# A helical minibinder on an ArsR family regulator

The surface this binder covers is a largely hydrophobic patch, rich in phenylalanine and leucine, formed by helices from both ends of the target chain. The target is an ArsR family transcriptional regulator from Bellilinea, possibly a single domain of it, and the binder is an 84-residue miniprotein that lays two helices across the patch. All structures and outcomes here are computed predictions, with no assay behind them.

Target sequence: MNYQQLAELFGALANPARLQILFLLVKKPLCVSDLCHCTQRRQAYISQQLMVLRSAGIVEYEKSGWKVCYRLADSWQAEFVRLFFEELYHNHNLNVTHITFR

Starting binder: HSKKSKKSQRRMRRLLKEAMREIKEKLKEVIEEVEEEIEEEGEELSEEEVFIKIANKLVKALLPAFLKKVKEEEEEEEEEEEDQ

Structure prediction before any mutation:
């Protein structure tokens, strides 16, 4: 593993919709229909974003009957995403809670 | 020499630590930029929307630096035997 793999990971993260999907999946596994509802996006779009994330090794899916559900993979890429969000969450709670400064 | 895969794993873990350090250093600047943008645009964003905006801006700010390091690392590997 090297800087090339890290850069590819960050390239996969460089999209607001993919970050929103990951923000939801870090909390718990979700089916595609749940992701569409939470993100207010069409299924075709969400499926395209999930394909990018899966190709990058960040998420994986499983079929449960007719549903396709996603979760963070058991991979170093997924571990990094968890650490990345944990760092942002800690600092966000400390510094960015206000909508405006007065 | 012959244990390149194990050396690559240790190198990757070091790179992840360095990436997290760069994230921590850049994060304060990115938060300030996002707060300024929200105030200037008069946006009413949820906590999640603010978080995603910060995350997206941070990733886009750091990606070029990582790509530069990719190029530098490739050059070092090619010249490692010749001290260049």
């Amino acid at each position: 593993m090297n800087y090339q793999q890290l850069a590819e990971l960050f390239g996969a993260l460089a999209n607001p919709a993919r970050l929103q999907i990951l923000f939801l999946l870090v909390k718990k596994p979700l089916c595609v229909s749940d992701l569409c509802h939470c993100t207010q996006r069409r299924q075709a779009y969400i499926s395209q974003q999930l394909m990018v994330l899966r190709s990058a090794g960040i998420v994986e899916y499983e079929k449960s009957g007719w549903k396709v559900c996603y979760r963070l993979a058991d991979s170093w890429q997924a571990e990094f995403v968890r650490l990345f969000f944990e760092e942002l969450y800690h600092n966000h709670n400390l510094n960015v809670t206000h909508i405006t400064f007065r | 020499h012959s244990k390149k895969s194990k050396k690559s794993q240790r190198r990757m873990r070091r790179l992840l630590k360095e990436a997290m350090r760069e994230i921590k250093e850049k994060l304060k600047e990115v938060i300030e930029e996002v707060e300024e943008e929200i105030e200037e645009e008069g946006e009413e964003l949820s906590e999640e929307e603010v978080f995603i905006k910060i995350a997206n801006k941070l990733v886009k700010a750091l990606l070029p630096a990582f790509l530069k390091k990719v190029k530098e690392e490739e050059e070092e590997e090619e010249e490692e035997e010749e001290d260049q």

Each design adds one mutation to the running best, which is initially the starting binder.

## Along the binder's second helix

L67K replaces a leucine that rests against the target's Ala7. The variant will presumably bind on par with the running best. The lysine only grazes Ala7, while the binder's Leu63 picks up the target's Gly11. The leucine's contact seems to contribute little.

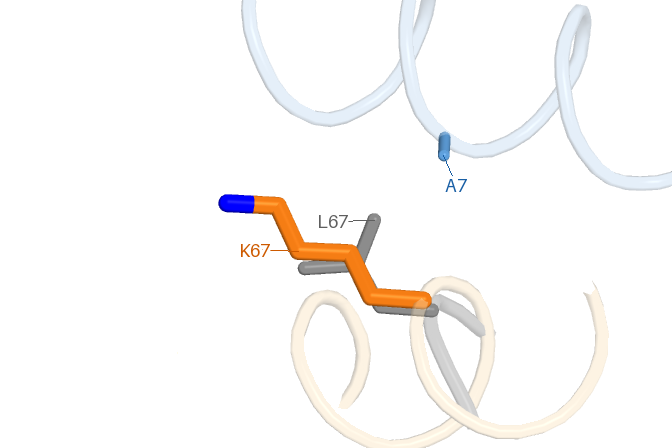
L67K beside the target's Ala7, with the old side chain gray, the new one orange and target residues blue. Dashes in these pictures mark polar contacts in a single prediction; the discussion ignores those that don't recur across predictions.

K60V changes a lysine lying against the target's Ala14. In the model, this leaves the binder no more or less sticky. The shorter valine hardly reaches Ala14, which suggests another dispensable contact.

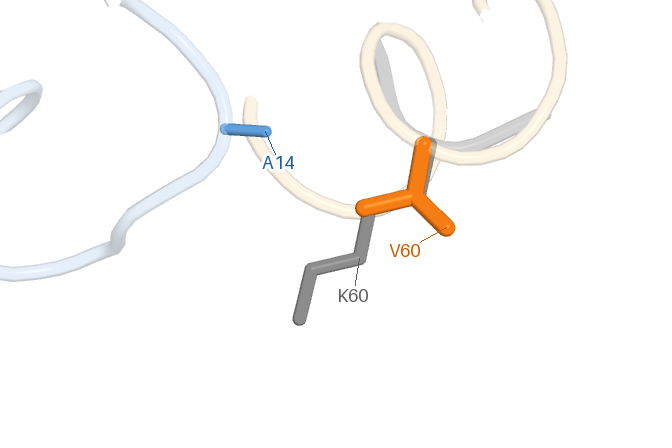
K60V and the target's Ala14.

V70G removes a side chain that contacts the target's Tyr3 and Gln4. The prediction places this design above the running best, and it takes over that role. Glycine makes only glancing contact with either residue, and the binder's Leu16 loses the target's Trp76. The contacts do not explain the gain, especially as glycine usually destabilizes helices, though removing bulk may let the target's N-terminal end settle more comfortably.

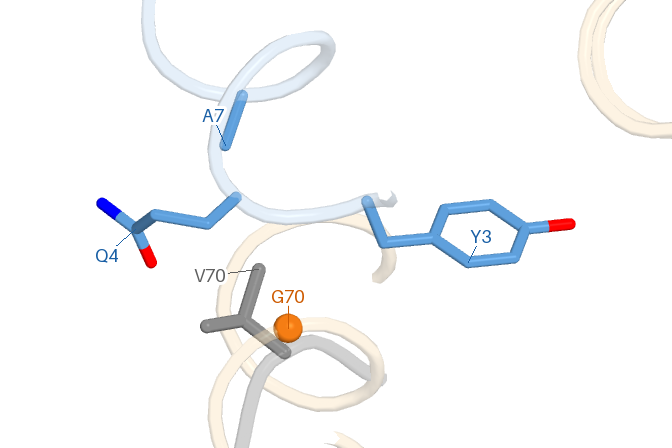
V70G with the target's Tyr3, Gln4 and Ala7.

## Along the binder's first helix

L16K, made on the Gly70 background, alters a leucine that sits against the target's Phe80. The variant is expected to bind far more weakly than the running best. No reliable bound arrangement emerges, so its contacts cannot be read. A likely cause is the cost of burying a charge in a hydrophobic spot.

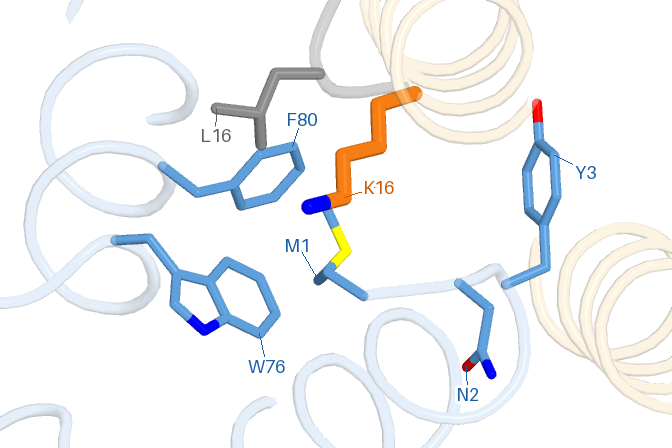
L16K laid onto the earlier design's pose, with the target's Met1, Asn2, Tyr3, Trp76 and Phe80.

K24L swaps out a lysine that lies alongside the target's Glu87. This renders the modelled binder less sticky. The leucine contacts the target's Asn91 instead, and the design probably suffers from losing a positive charge near the acidic Glu87.

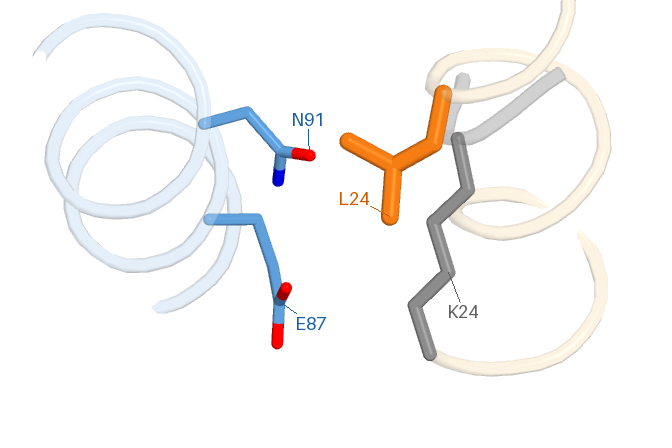
K24L with the target's Glu87 and Asn91.

E18R reverses the charge of a glutamate that hydrogen-bonds to the target's Tyr3. Its predicted binding is level with the running best. Arginine also bonds to Tyr3, while the binder's Leu16 and Ala19 gain the target's Trp76 and Leu6, respectively. A tyrosine hydroxyl can both donate and accept hydrogen bonds, which may be why either charge serves.

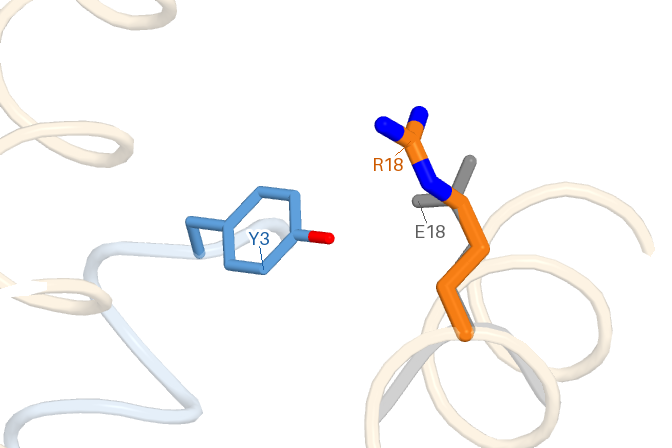
E18R and the target's Tyr3.

A19G removes a methyl group that touches the target's Phe80. The variant will presumably bind about as well as the running best. Glycine only skims the target's Leu6 and Phe80. The binder's Leu15 trades the target's Tyr3 for Gln5 and Trp76, binder Met12 loses target Met1, and binder Glu47 gains target Thr100. These shifts may offset one another.

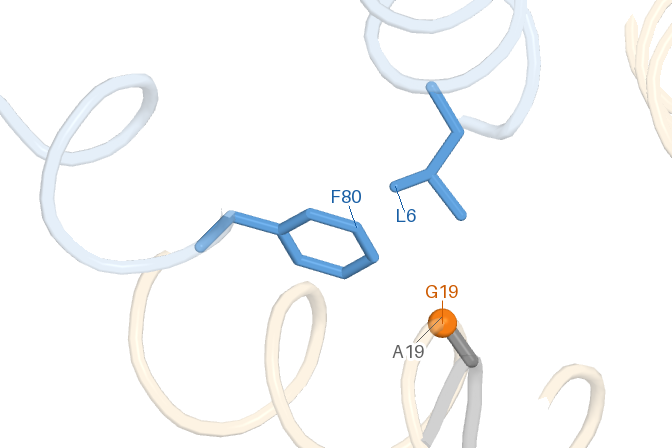
A19G with the target's Leu6 and Phe80.

## Around the turn between the binder's helices

S46H changes a loop serine with no persistent target contact. The computed stickiness stays about the same. Histidine finds no lasting partner either, so this position seems to lie outside the interface.

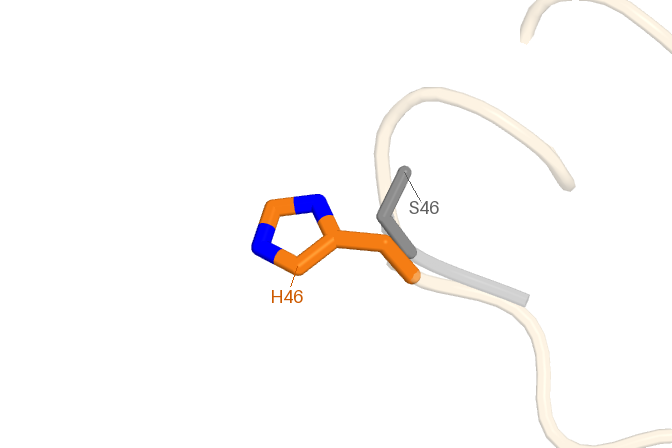
S46H, with no target residue close enough to be drawn.

E39Y replaces a glutamate late in the first helix, likewise without a regular partner on the target. The prediction puts it level with the running best. Tyrosine also fails to hold a contact, and an aromatic ring presumably adds little without a surface to cover.

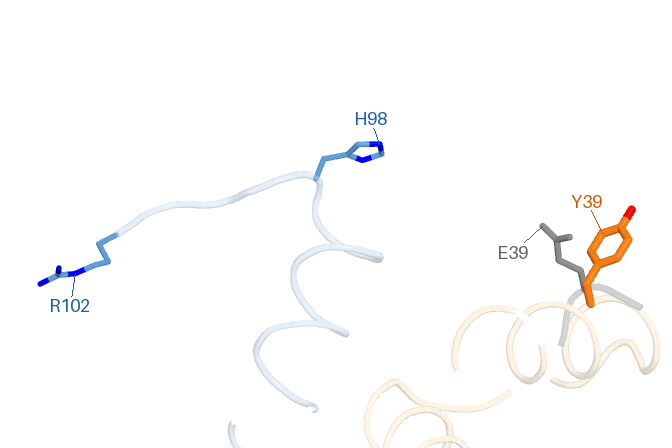
E39Y with the target's His98 and Arg102.

E44L changes a loop glutamate that just brushes the target's last residue, Arg102. Binding is expected to match the running best. Leucine settles against Arg102, while the binder's Ala55 loses the target's Phe84. Chain ends are often mobile, so the new contact may be worth little.

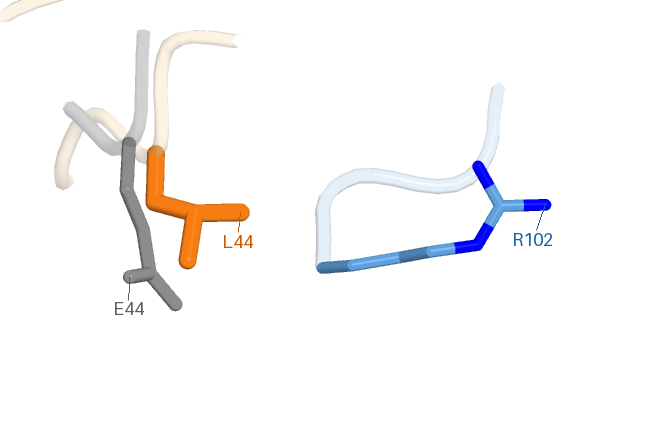
E44L and the target's Arg102.

## The two ends of the second helix's contact surface

K69V replaces a lysine that lies against the target's Tyr3. The modelled binder becomes far less sticky. Valine has no lasting target contact, the binder's Glu73 loses its hydrogen bond to the Tyr3 backbone, and the binder's Phe66 loses the target's Ala7. Binder Leu16 does regain target Trp76. Lysine's long hydrocarbon stem probably helps hold Tyr3 in place, whereas valine is too short and less suited to a helix.

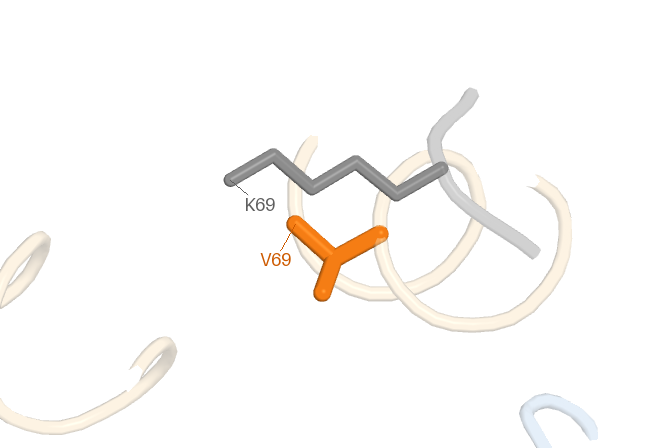
K69V, with the old binder laid onto the new pose and no target residue close enough to be drawn.

E48D shortens a glutamate that hydrogen-bonds to the target's Gln20 and leans on its Phe23. The design ranks alongside the running best in predicted binding. Aspartate keeps the Phe23 contact but drops the hydrogen bond, which may matter little because water can satisfy exposed polar groups.

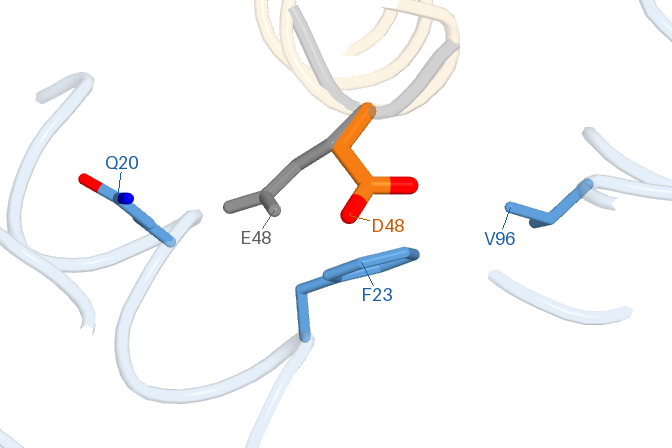
E48D with the target's Gln20, Phe23 and Val96.

## Opposite the target's Phe80 and Glu87

L16I returns to the leucine against the target's Phe80. This variant will presumably show binding comparable to the running best. Isoleucine keeps that contact, and the binder's Val50 gains the target's His92. Taken with L16K, this suggests that hydrophobic character matters more here than exact branching.

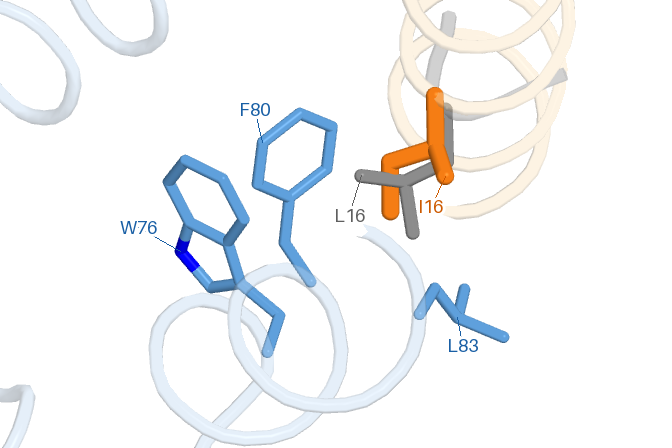
L16I with the target's Trp76, Phe80 and Leu83.

K24R revisits the lysine beside the target's Glu87. In the model it makes the binder stickier, and this design becomes the running best. Arginine keeps the contact and adds a salt bridge to Glu87, although the binder's Ala19, Met20 and Ala55 lose the target's Phe80, Leu83 and Phe84, respectively. Its longer reach and broad guanidinium group likely engage the carboxylate better than lysine does, while leucine offers no charge at all.

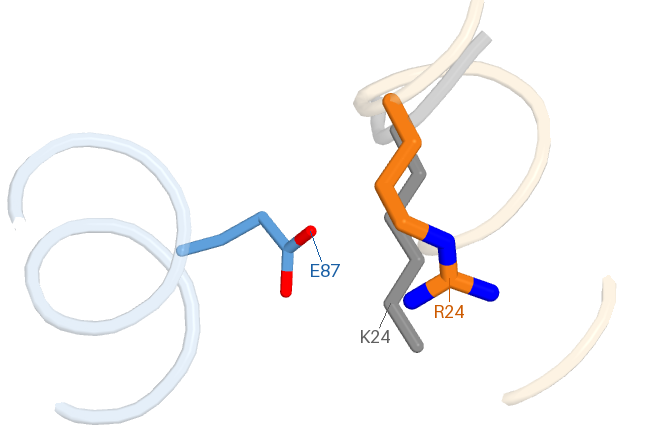
K24R and the target's Glu87.

## Near the start of the target chain

L63K, made with Gly70 and Arg24 in place, changes a leucine covering the target's Ala7, Phe10 and Gly11. The prediction sets it level with the running best. Lysine gives up Ala7 but retains the other two, and the binder's Ala19 regains the target's Phe80. The lysine's stem can plausibly stand in for leucine while its charge reaches water.

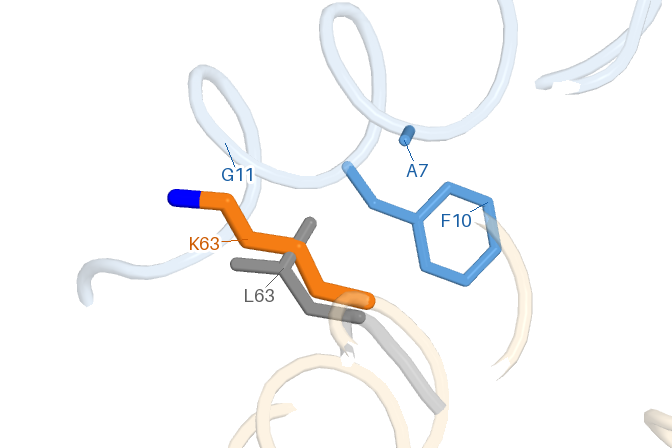
L63K with the target's Ala7, Phe10 and Gly11.

M12Y replaces a methionine touching the target's Met1. The variant is expected to bind much as the running best does. Tyrosine keeps that contact, while the binder's Ala19 and Glu47 gain the target's Phe80 and Leu94, respectively. This edge of the interface appears to accept a ring without rewarding it.

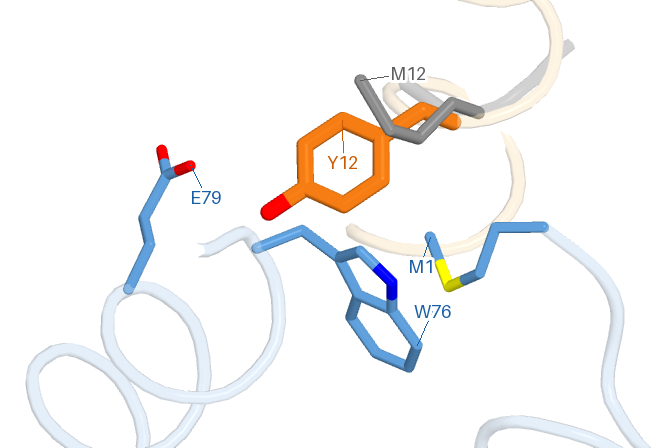
M12Y with the target's Met1, Trp76 and Glu79.

## The whole interface

The best design overall is V70G/K24R, the only mutations carried forward. It is predicted to bind better than the starting binder, with a confidently modelled interface.

Final binder: HSKKSKKSQRRMRRLLKEAMREIREKLKEVIEEVEEEIEEEGEELSEEEVFIKIANKLVKALLPAFLKKGKEEEEEEEEEEEDQ

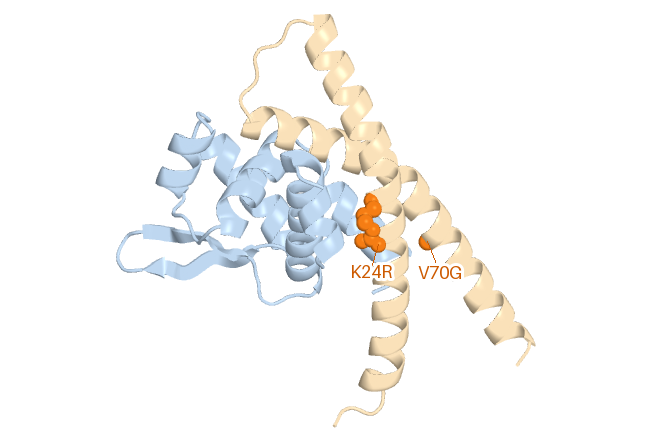
The final complex, with the target pale blue, the binder pale orange and the side chains that differ from the start as orange spheres.

## What this target wants from a binder

The predictions favor a hydrophobic core. The binder's Leu16, Met20 and Ile23 cover the target's Phe80, and its Leu27, Phe51, Ile52 and Leu58 meet the target's Leu19, Phe23, Phe84 and Leu88. Binder Val59, Leu62, Leu63 and Phe66 surround target Phe10. Most of these were never mutated, so their importance is inferred from contacts alone. Position 16 takes leucine or isoleucine, whereas position 63 also tolerates lysine.

At the rim, the predictions favor a positive residue at binder position 24, preferably arginine, facing the target's Glu87. Around the target's Tyr3, they favor the long lysine at binder position 69, with Glu73 bonding to the target backbone, and glycine over valine at 70. Binder positions 12, 18, 19, 39, 44, 46, 48, 60 and 67 each accept the one substitution tried, with no clear predicted gain. The changes to avoid are a buried charge such as lysine at 16, an uncharged residue such as leucine at 24, and a short side chain such as valine at 69.